# Design review: a minibinder for a shrimp FERM domain protein

The target is FERM domain-containing protein 4A-like isoform X1 from Penaeus vannamei, possibly just one domain of it: MMSSLVEALQVSPARTRRRKPAVAHNLYRGVVRSKMSVGVRVEVVLLDDRRLQVGVGPRLLTQELLAMVASHFTLKEHQYFSLAVVDNTGHYQWLTHDRRVVDHDVVRALNGAPVTMYFLVK

The starting design is a 66-residue minibinder: SYEEILERAAELLRERYGYSDEEIEEVIEEVEEFLEEFSDDDSKFQMKMFINKDGEPLAFIIWYPQ

Backbone model:
Amino acid sequence: MMSSLVEALQVSPARTRRRKPAVAHNLYRGVVRSKMSVGVRVEVVLLDDRRLQVGVGPRLLTQELLAMVASHFTLKEHQYFSLAVVDNTGHYQWLTHDRRVVDHDVVRALNGAPVTMYFLVK
Amino acid sequence: SYEEILERAAELLRERYGYSDEEIEEVIEEVEEFLEEFSDDDSKFQMKMFINKDGEPLAFIIWYPQ
């Protein structure tokens, strides 16, 4: 299993009293590169209905997303879990651990729309 | 402030991961676009950015503290 070093850089847009200049903000929004912004928005749902909103970049592997969810909720023994997506026929499709999240056909079929993923024992 | 947090993140990306100014602008724009989807009152959420050892942003997590 390939491992990646994941490092959290916590950004808190917490309640600041300083005004953000509107012109500067619009300037930053005007700088658009051609890659997908944030990639795909994903909502991960646990069996107890806890939910996590994730902006998944184009290179994130399924196993990395599993590890992020497990770490966020302090879940032990996450080796038994996988992620599933409901396809357009209503069937659960399991994601492959060593494949990029965005490269799965069931994710690509949503054409950039938000994806709900279920964190389940396989 | 919001801008101070992003400026600090930009400094860390440049110094720690060797990002160019153009790459930093792209990362910041991605973060801002993600935050806009959460829209009006973003003063109550927390966010983590996940970066691999090569300095590539892989994902962002958003949650609301309880």

The site combines strands, loops and a helix. The binder, with two helices and two strands, pairs its first strand with the target's backbone at Glu7, Leu9 and Val11, and its second with Gln53, Gly55 and Gly57. Its nonpolar side chains meet the target's Leu52, Val54, Leu60 and Met68, while salt bridges reach Glu7, Arg41 and Arg59. All structures and binding effects described here are predicted by computer, and none has been measured.

## The first strand and its surroundings

The first design combines F45L and K48Q. The binder's Phe45, in a loop, rests on the target's Pro13, and Lys48, in the first strand, grazes the target's Ala8 and Leu9. It ranks level with the start, which is kept. In a shifted pose, Leu45 has no lasting contact and Gln48 lies against the target's Ala8, so the ring on Pro13 seems dispensable.

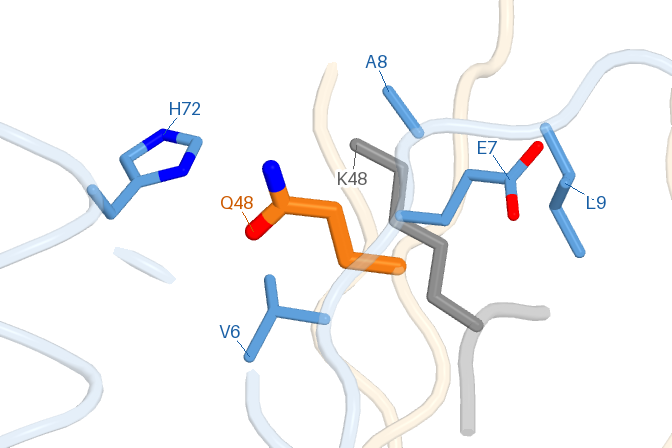
K48Q near the target's Ala8, Leu9 and His72, with the old side chain gray, the new one orange and target residues blue. Each close-up shows one of several predicted models, with close polar atoms joined by dashes; a bond that most other predictions lack is treated as absent in the text.

Y2D and E33T alter one helix each. The binder's Tyr2 brushes the target's Pro13 and Thr16, while Glu33 makes no regular contact. Again the ranking hardly moves, and the start stays. Neither new residue engages the target, as suits peripheral positions, though the binder's Glu30 gains a hydrogen bond to the backbone of the target's Val38.

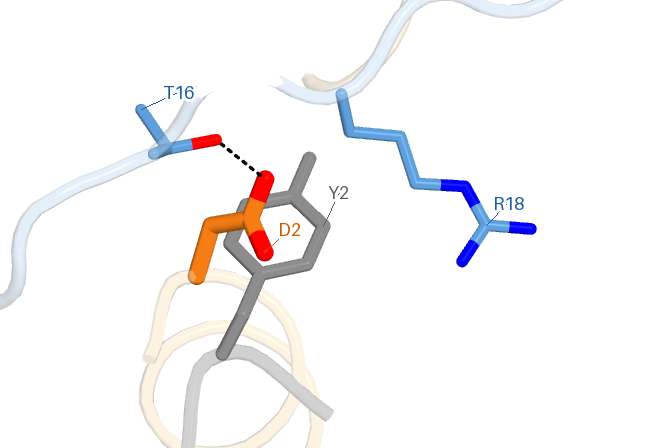
Y2D near the target's Thr16 and Arg18, with the old binder overlaid on the new pose.

Next come D42K, at a loop residue just reaching the target's Pro13, and M49E, where the binder's backbone bonds to the target's Leu9. This design ranks lower than the start and cannot be placed reliably. A charge beside the nonpolar Leu9 may disturb strand pairing, but the charge reversal at position 42 could also be responsible.

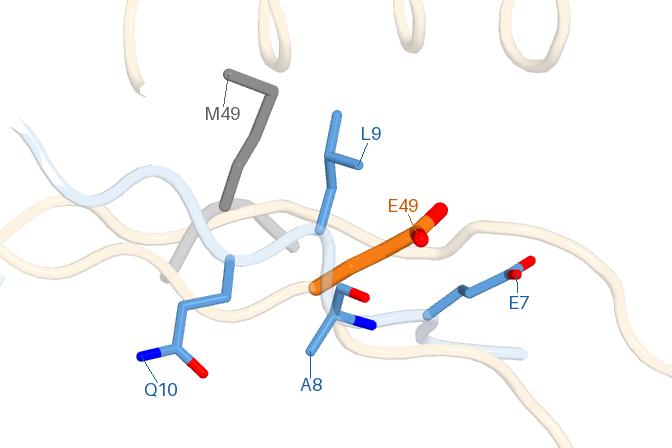
M49E overlaid on the earlier pose, beside the target's Glu7, Ala8, Leu9 and Gln10.

E37L and K53P both fall in loops. The binder's Glu37 lies against the target's Arg41 and forms a salt bridge with it, while Lys53 skims the target's Leu5. The pair ranks lower, with an uncertain binding mode. Leucine cannot pair with arginine's charge and proline restricts the backbone, so either could be the cause.

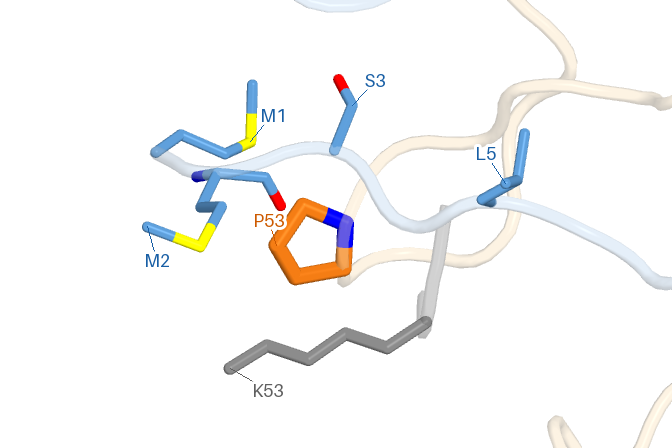
K53P near the target's Met1, Met2, Ser3 and Leu5.

## The second strand and the first helix

E3Q changes a first-helix residue with no stable target contact, and A59G removes a second-strand methyl group that sits on the target's Leu60 and Met68. The design ranks higher and becomes the best design so far. The pose shifts, leaving Gly59 in light contact with the target's Met36, Gly55, Gly57 and Met68, and Gln3 still away from the interface. The binder's Arg8 now meets the target's Val11, while Glu56 stops packing against the target's Arg59. Glycine may let the paired strands settle more comfortably, although neither substitution is tested alone.

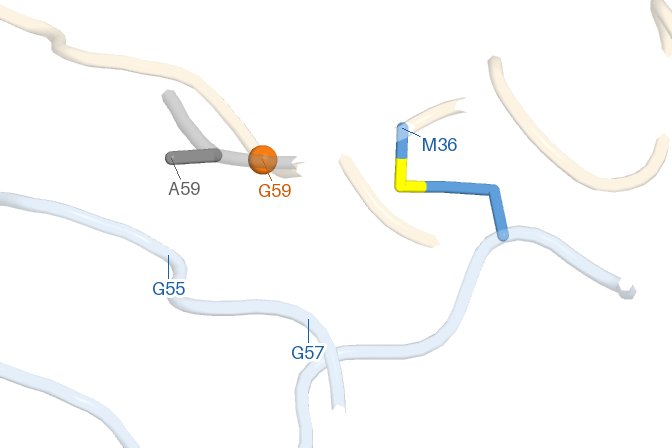
A59G near the target's Met36, Gly55 and Gly57, with the old binder overlaid on the new pose.

On that background, L58N changes the neighboring residue, which bonds through its backbone to the target's Gly57 and leans on Leu60. It ranks lower. Asn58 keeps both contacts. Elsewhere, the binder's Phe38 reaches the target's Arg41, and Phe50 trades the target's Val6 for Leu5. A polar amide is probably a poorer partner than leucine for the hydrophobic Leu60.

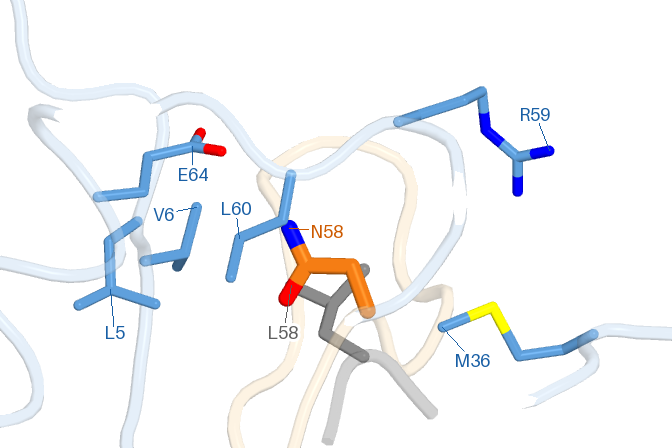
L58N among the target's Leu5, Val6, Met36, Arg59, Leu60 and Glu64.

R14P replaces a first-helix arginine that has no persistent target contact. The design ranks lower, and no dependable pose emerges. Proline lacks the backbone NH that a helix needs, so the likely damage is to the binder's own fold.

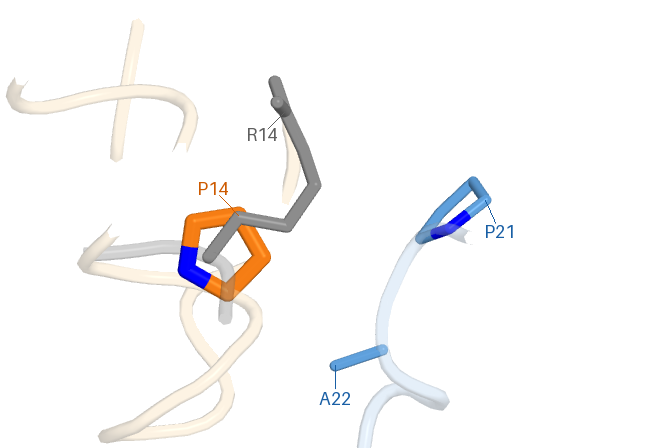
R14P overlaid on the earlier pose, near the target's Pro21 and Ala22.

## The second helix and the target's Arg41

E37L is now made alone, removing the glutamate that pairs with the target's Arg41. This too ranks lower than the best design so far, without a well-defined complex. The substitution is therefore harmful by itself here, plausibly through loss of the salt bridge, and could account for the earlier result with K53P.

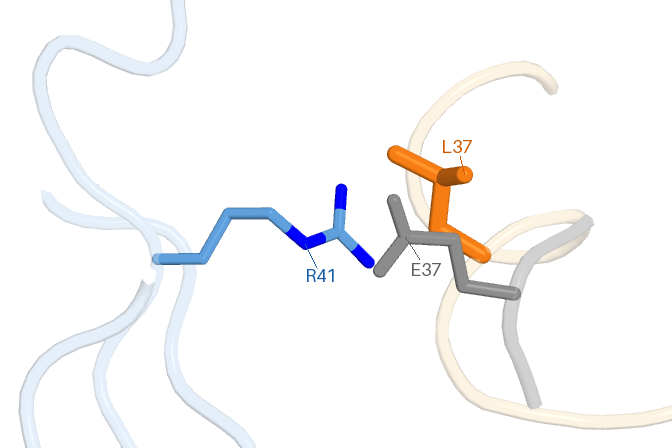
E37L overlaid on the earlier pose, beside the target's Arg41.

E26Y and E37W exchange two binder acids for aromatics. Glu26, in the second helix, rests against the target's Lys35, and Glu37 is again the partner of Arg41. The result is a lower rank and an unresolved pose. Rings can lie against basic side chains but cannot balance their charge, which may be what this region needs. The two effects cannot be separated.

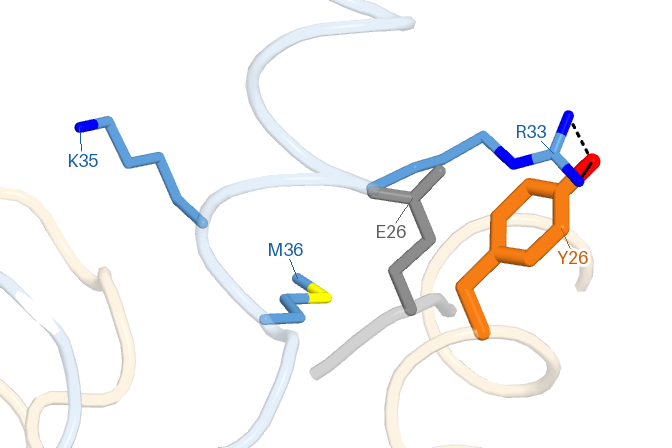
E26Y near the target's Arg33, Lys35 and Met36.

F34T targets a second-helix residue whose ring covers the target's Arg41, Gln53, Val54 and Gly55, and whose backbone hydrogen-bonds to Arg41. It ranks lower, and its placement becomes doubtful. Threonine is probably too short to cover this surface, where the target's glycine leaves room for a ring, and it is also less suited to a helix.

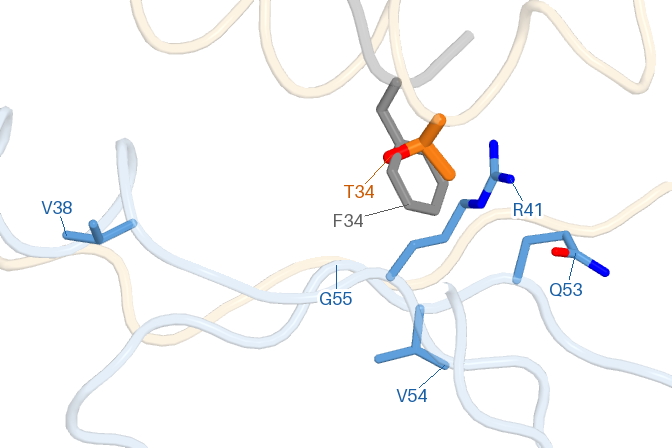
F34T beside the target's Val38, Arg41, Gln53, Val54 and Gly55.

V27S and I61V shrink two nonpolar binder residues. Val27, in the second helix, contacts the target's Met36, and Ile61, in the second strand, fits among the target's Leu52, Val54 and Met68. The design ranks far lower and has no trustworthy pose. Serine gives up hydrophobic surface and valine may leave a cavity, but the share of each is unknown.

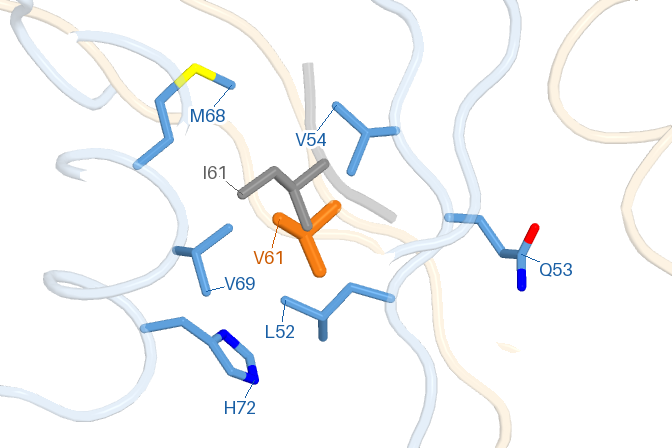
I61V overlaid on the earlier pose, among the target's Leu52, Gln53, Val54, Met68, Val69 and His72.

## Along the target's N-terminal segment

R16K and E23D both preserve charge. The binder's Arg16 now only brushes the target's Glu7 and Leu9, and Glu23 has no consistent partner. Together they rank lower. Lys16 still grazes the target's Glu7, the binder's Phe38 picks up the target's Arg41, and Arg8 loses the target's Val11. These small differences do not clearly explain the drop.

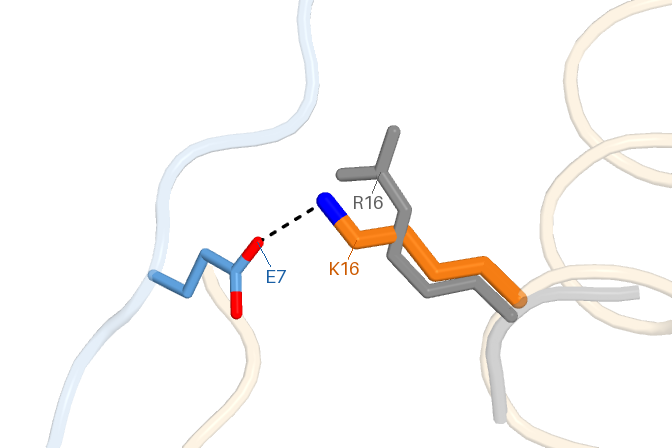
R16K near the target's Glu7, with the old binder overlaid on the new pose.

M47A shortens a first-strand residue that meets the target's Val11 through both backbone and side chain. The design ranks lower, with no settled position on the target. Alanine can make the same backbone bond, so the loss probably reflects methionine's packing or its greater suitability for a strand.

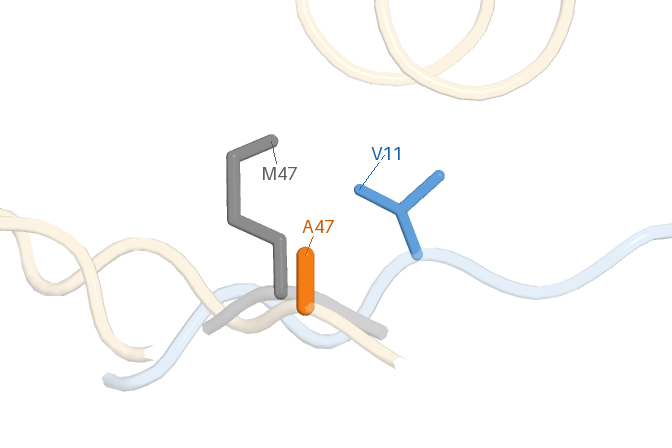
M47A overlaid on the earlier pose, beside the target's Val11.

K53P returns, this time with D54E, in the loop between the binder's strands. Lys53 lightly touches the target's Ser3 and Leu5, and Asp54 holds no contact. This design ranks higher and takes over as the best design so far. The pose shifts and Pro53 sits against the target's Leu5, while Glu54 stays free. The binder's Trp63 gains the target's Leu52, and Leu12 leaves the target's Leu9. Proline may stiffen the turn while offering a nonpolar face, though D54E could contribute.

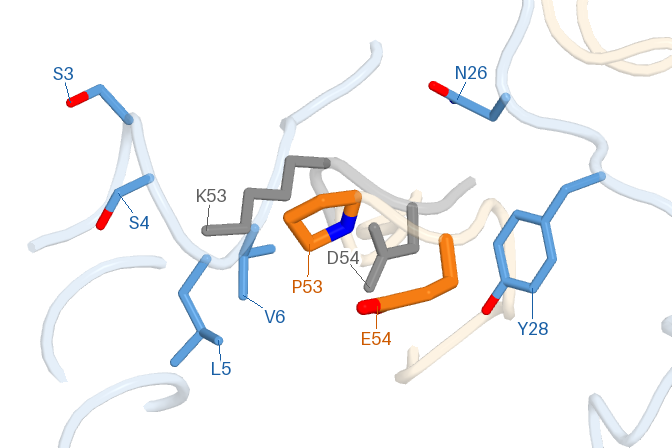
K53P and D54E near the target's Ser3, Ser4, Leu5, Val6, Asn26 and Tyr28.

R8K and E30A are made on this new background. The binder's Arg8 skims the target's Val11 and Ser12, while Glu30 lies on the target's Met36 and Ser37 and hydrogen-bonds to the backbone of Val38. The pair ranks lower. Ala30 loses those contacts and the pose moves, bringing Lys8 onto the target's Val6 and other binder residues onto Ser4 and Ala8. The binder's Val27, Phe60 and Trp63 part from the target's Met36, Val38 and Leu52, respectively. Glu30 may anchor the second helix, but R8K could also drive the movement.

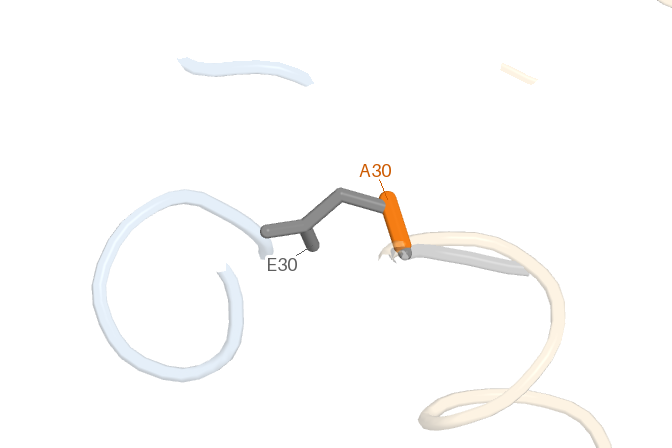
E30A with the old binder overlaid on the new pose, and no target residue near enough to draw.

## The first strand and the target's helix

F38S removes a loop ring that rests on the target's Gln53, and K48E reverses the charge of a residue lying along the target's Leu9 and Gln10. The design ranks about the same, so neither is kept. Ser38 just reaches the target's Arg41, and Glu48 hydrogen-bonds to the target's His72. The binder's Glu23 and Glu26 also meet the target's Arg33 and Lys35. Both positions appear tolerant, unless gains and losses cancel.

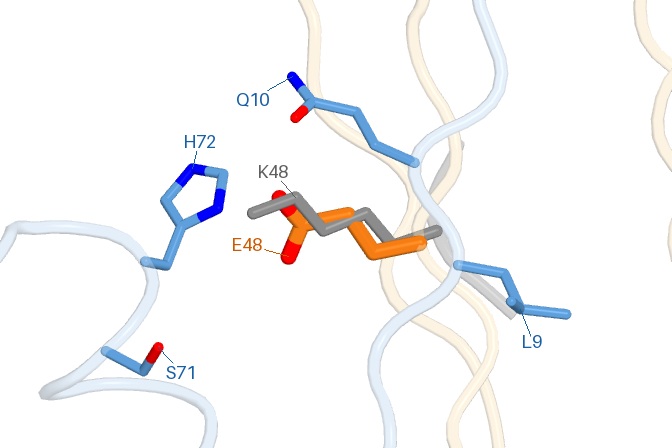
K48E near the target's Leu9, Gln10, Ser71 and His72.

M47A is repeated on the current background, where Met47 still bonds to and packs against the target's Val11. This time it ranks far lower, again without a credible pose. Seeing the penalty in two backgrounds strengthens the inference that the long side chain supports the strand or its fit.

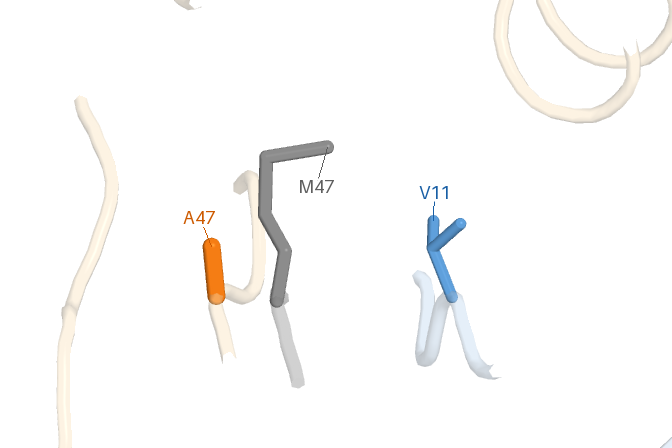
M47A beside the target's Val11, overlaid on the earlier pose.

F50A removes a first-strand ring that contacts the target's Val6 and Met68. The design ranks far higher and becomes the best design so far. Ala50 keeps the target's Met68 as the pose shifts. The binder's Glu26 meets the target's Lys35, Glu30 hydrogen-bonds to the backbone of the target's Ser37, and Glu56 bonds to the target's Ser34, while Val27 leaves the target's Met36. The ring may have been a wedge that kept the binder from seating against this loop.

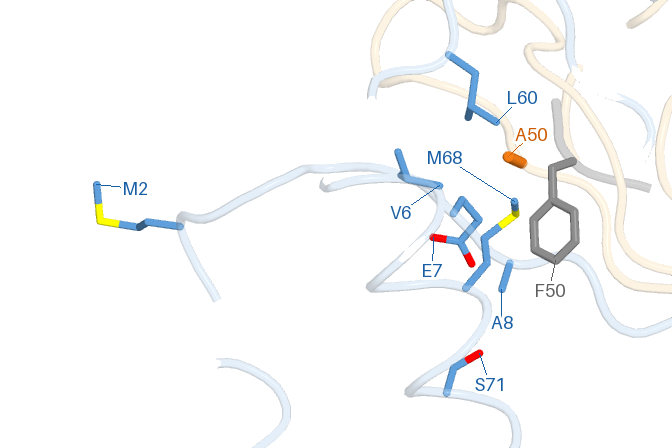
F50A among the target's Met2, Val6, Glu7, Ala8, Leu60, Met68 and Ser71.

## The whole interface

This last design is the best overall. It carries E3Q, F50A, K53P, D54E and A59G, ranks far higher than the start, and has a confidently predicted interface.

Its sequence is: SYQEILERAAELLRERYGYSDEEIEEVIEEVEEFLEEFSDDDSKFQMKMAINPEGEPLGFIIWYPQ

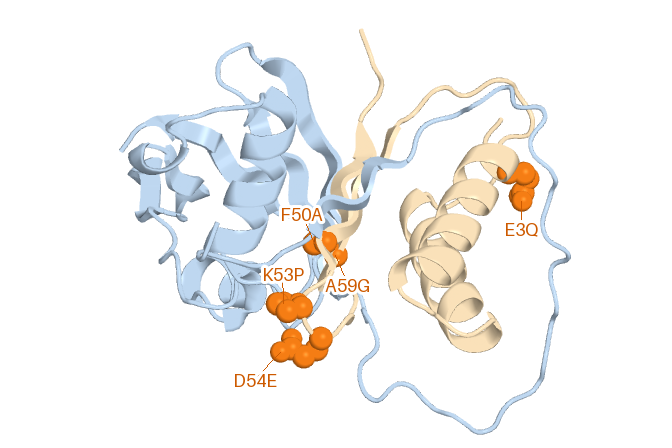
The final complex, with the target pale blue, the binder pale orange and side chains that differ from the start as orange spheres.

The predictions favor a binder that pairs its backbone with the target's Leu9, Gln53, Gly55 and Gly57 and supports that pairing with nonpolar side chains. The binder's Phe34 covers the target's Val54 and Gly55, and Leu58 meets Leu60. Its Phe60 lies on the target's Met36 and Val38, Ile61 fits among Leu52, Val54, Met68 and Val69, and Trp63 rests on Leu52 and His72. Near the target's Met68, small residues are favored: alanine at binder position 50 and, less certainly, glycine at 59. Proline suits the turn at 53, at least alongside Glu54.

The target's loops are best matched by acids, with the binder's Glu26 at Lys35, Glu30 at the backbone of Ser37 and Val38, and Glu56 at Ser34 and Arg59. The binder's Glu37 and Met47 are worth keeping because replacing them lowers the rank in earlier poses, although neither is among the final design's main contacts. The predictions argue against proline within the first helix, small or polar replacements for Phe34 and Leu58, and a bulky ring at position 50.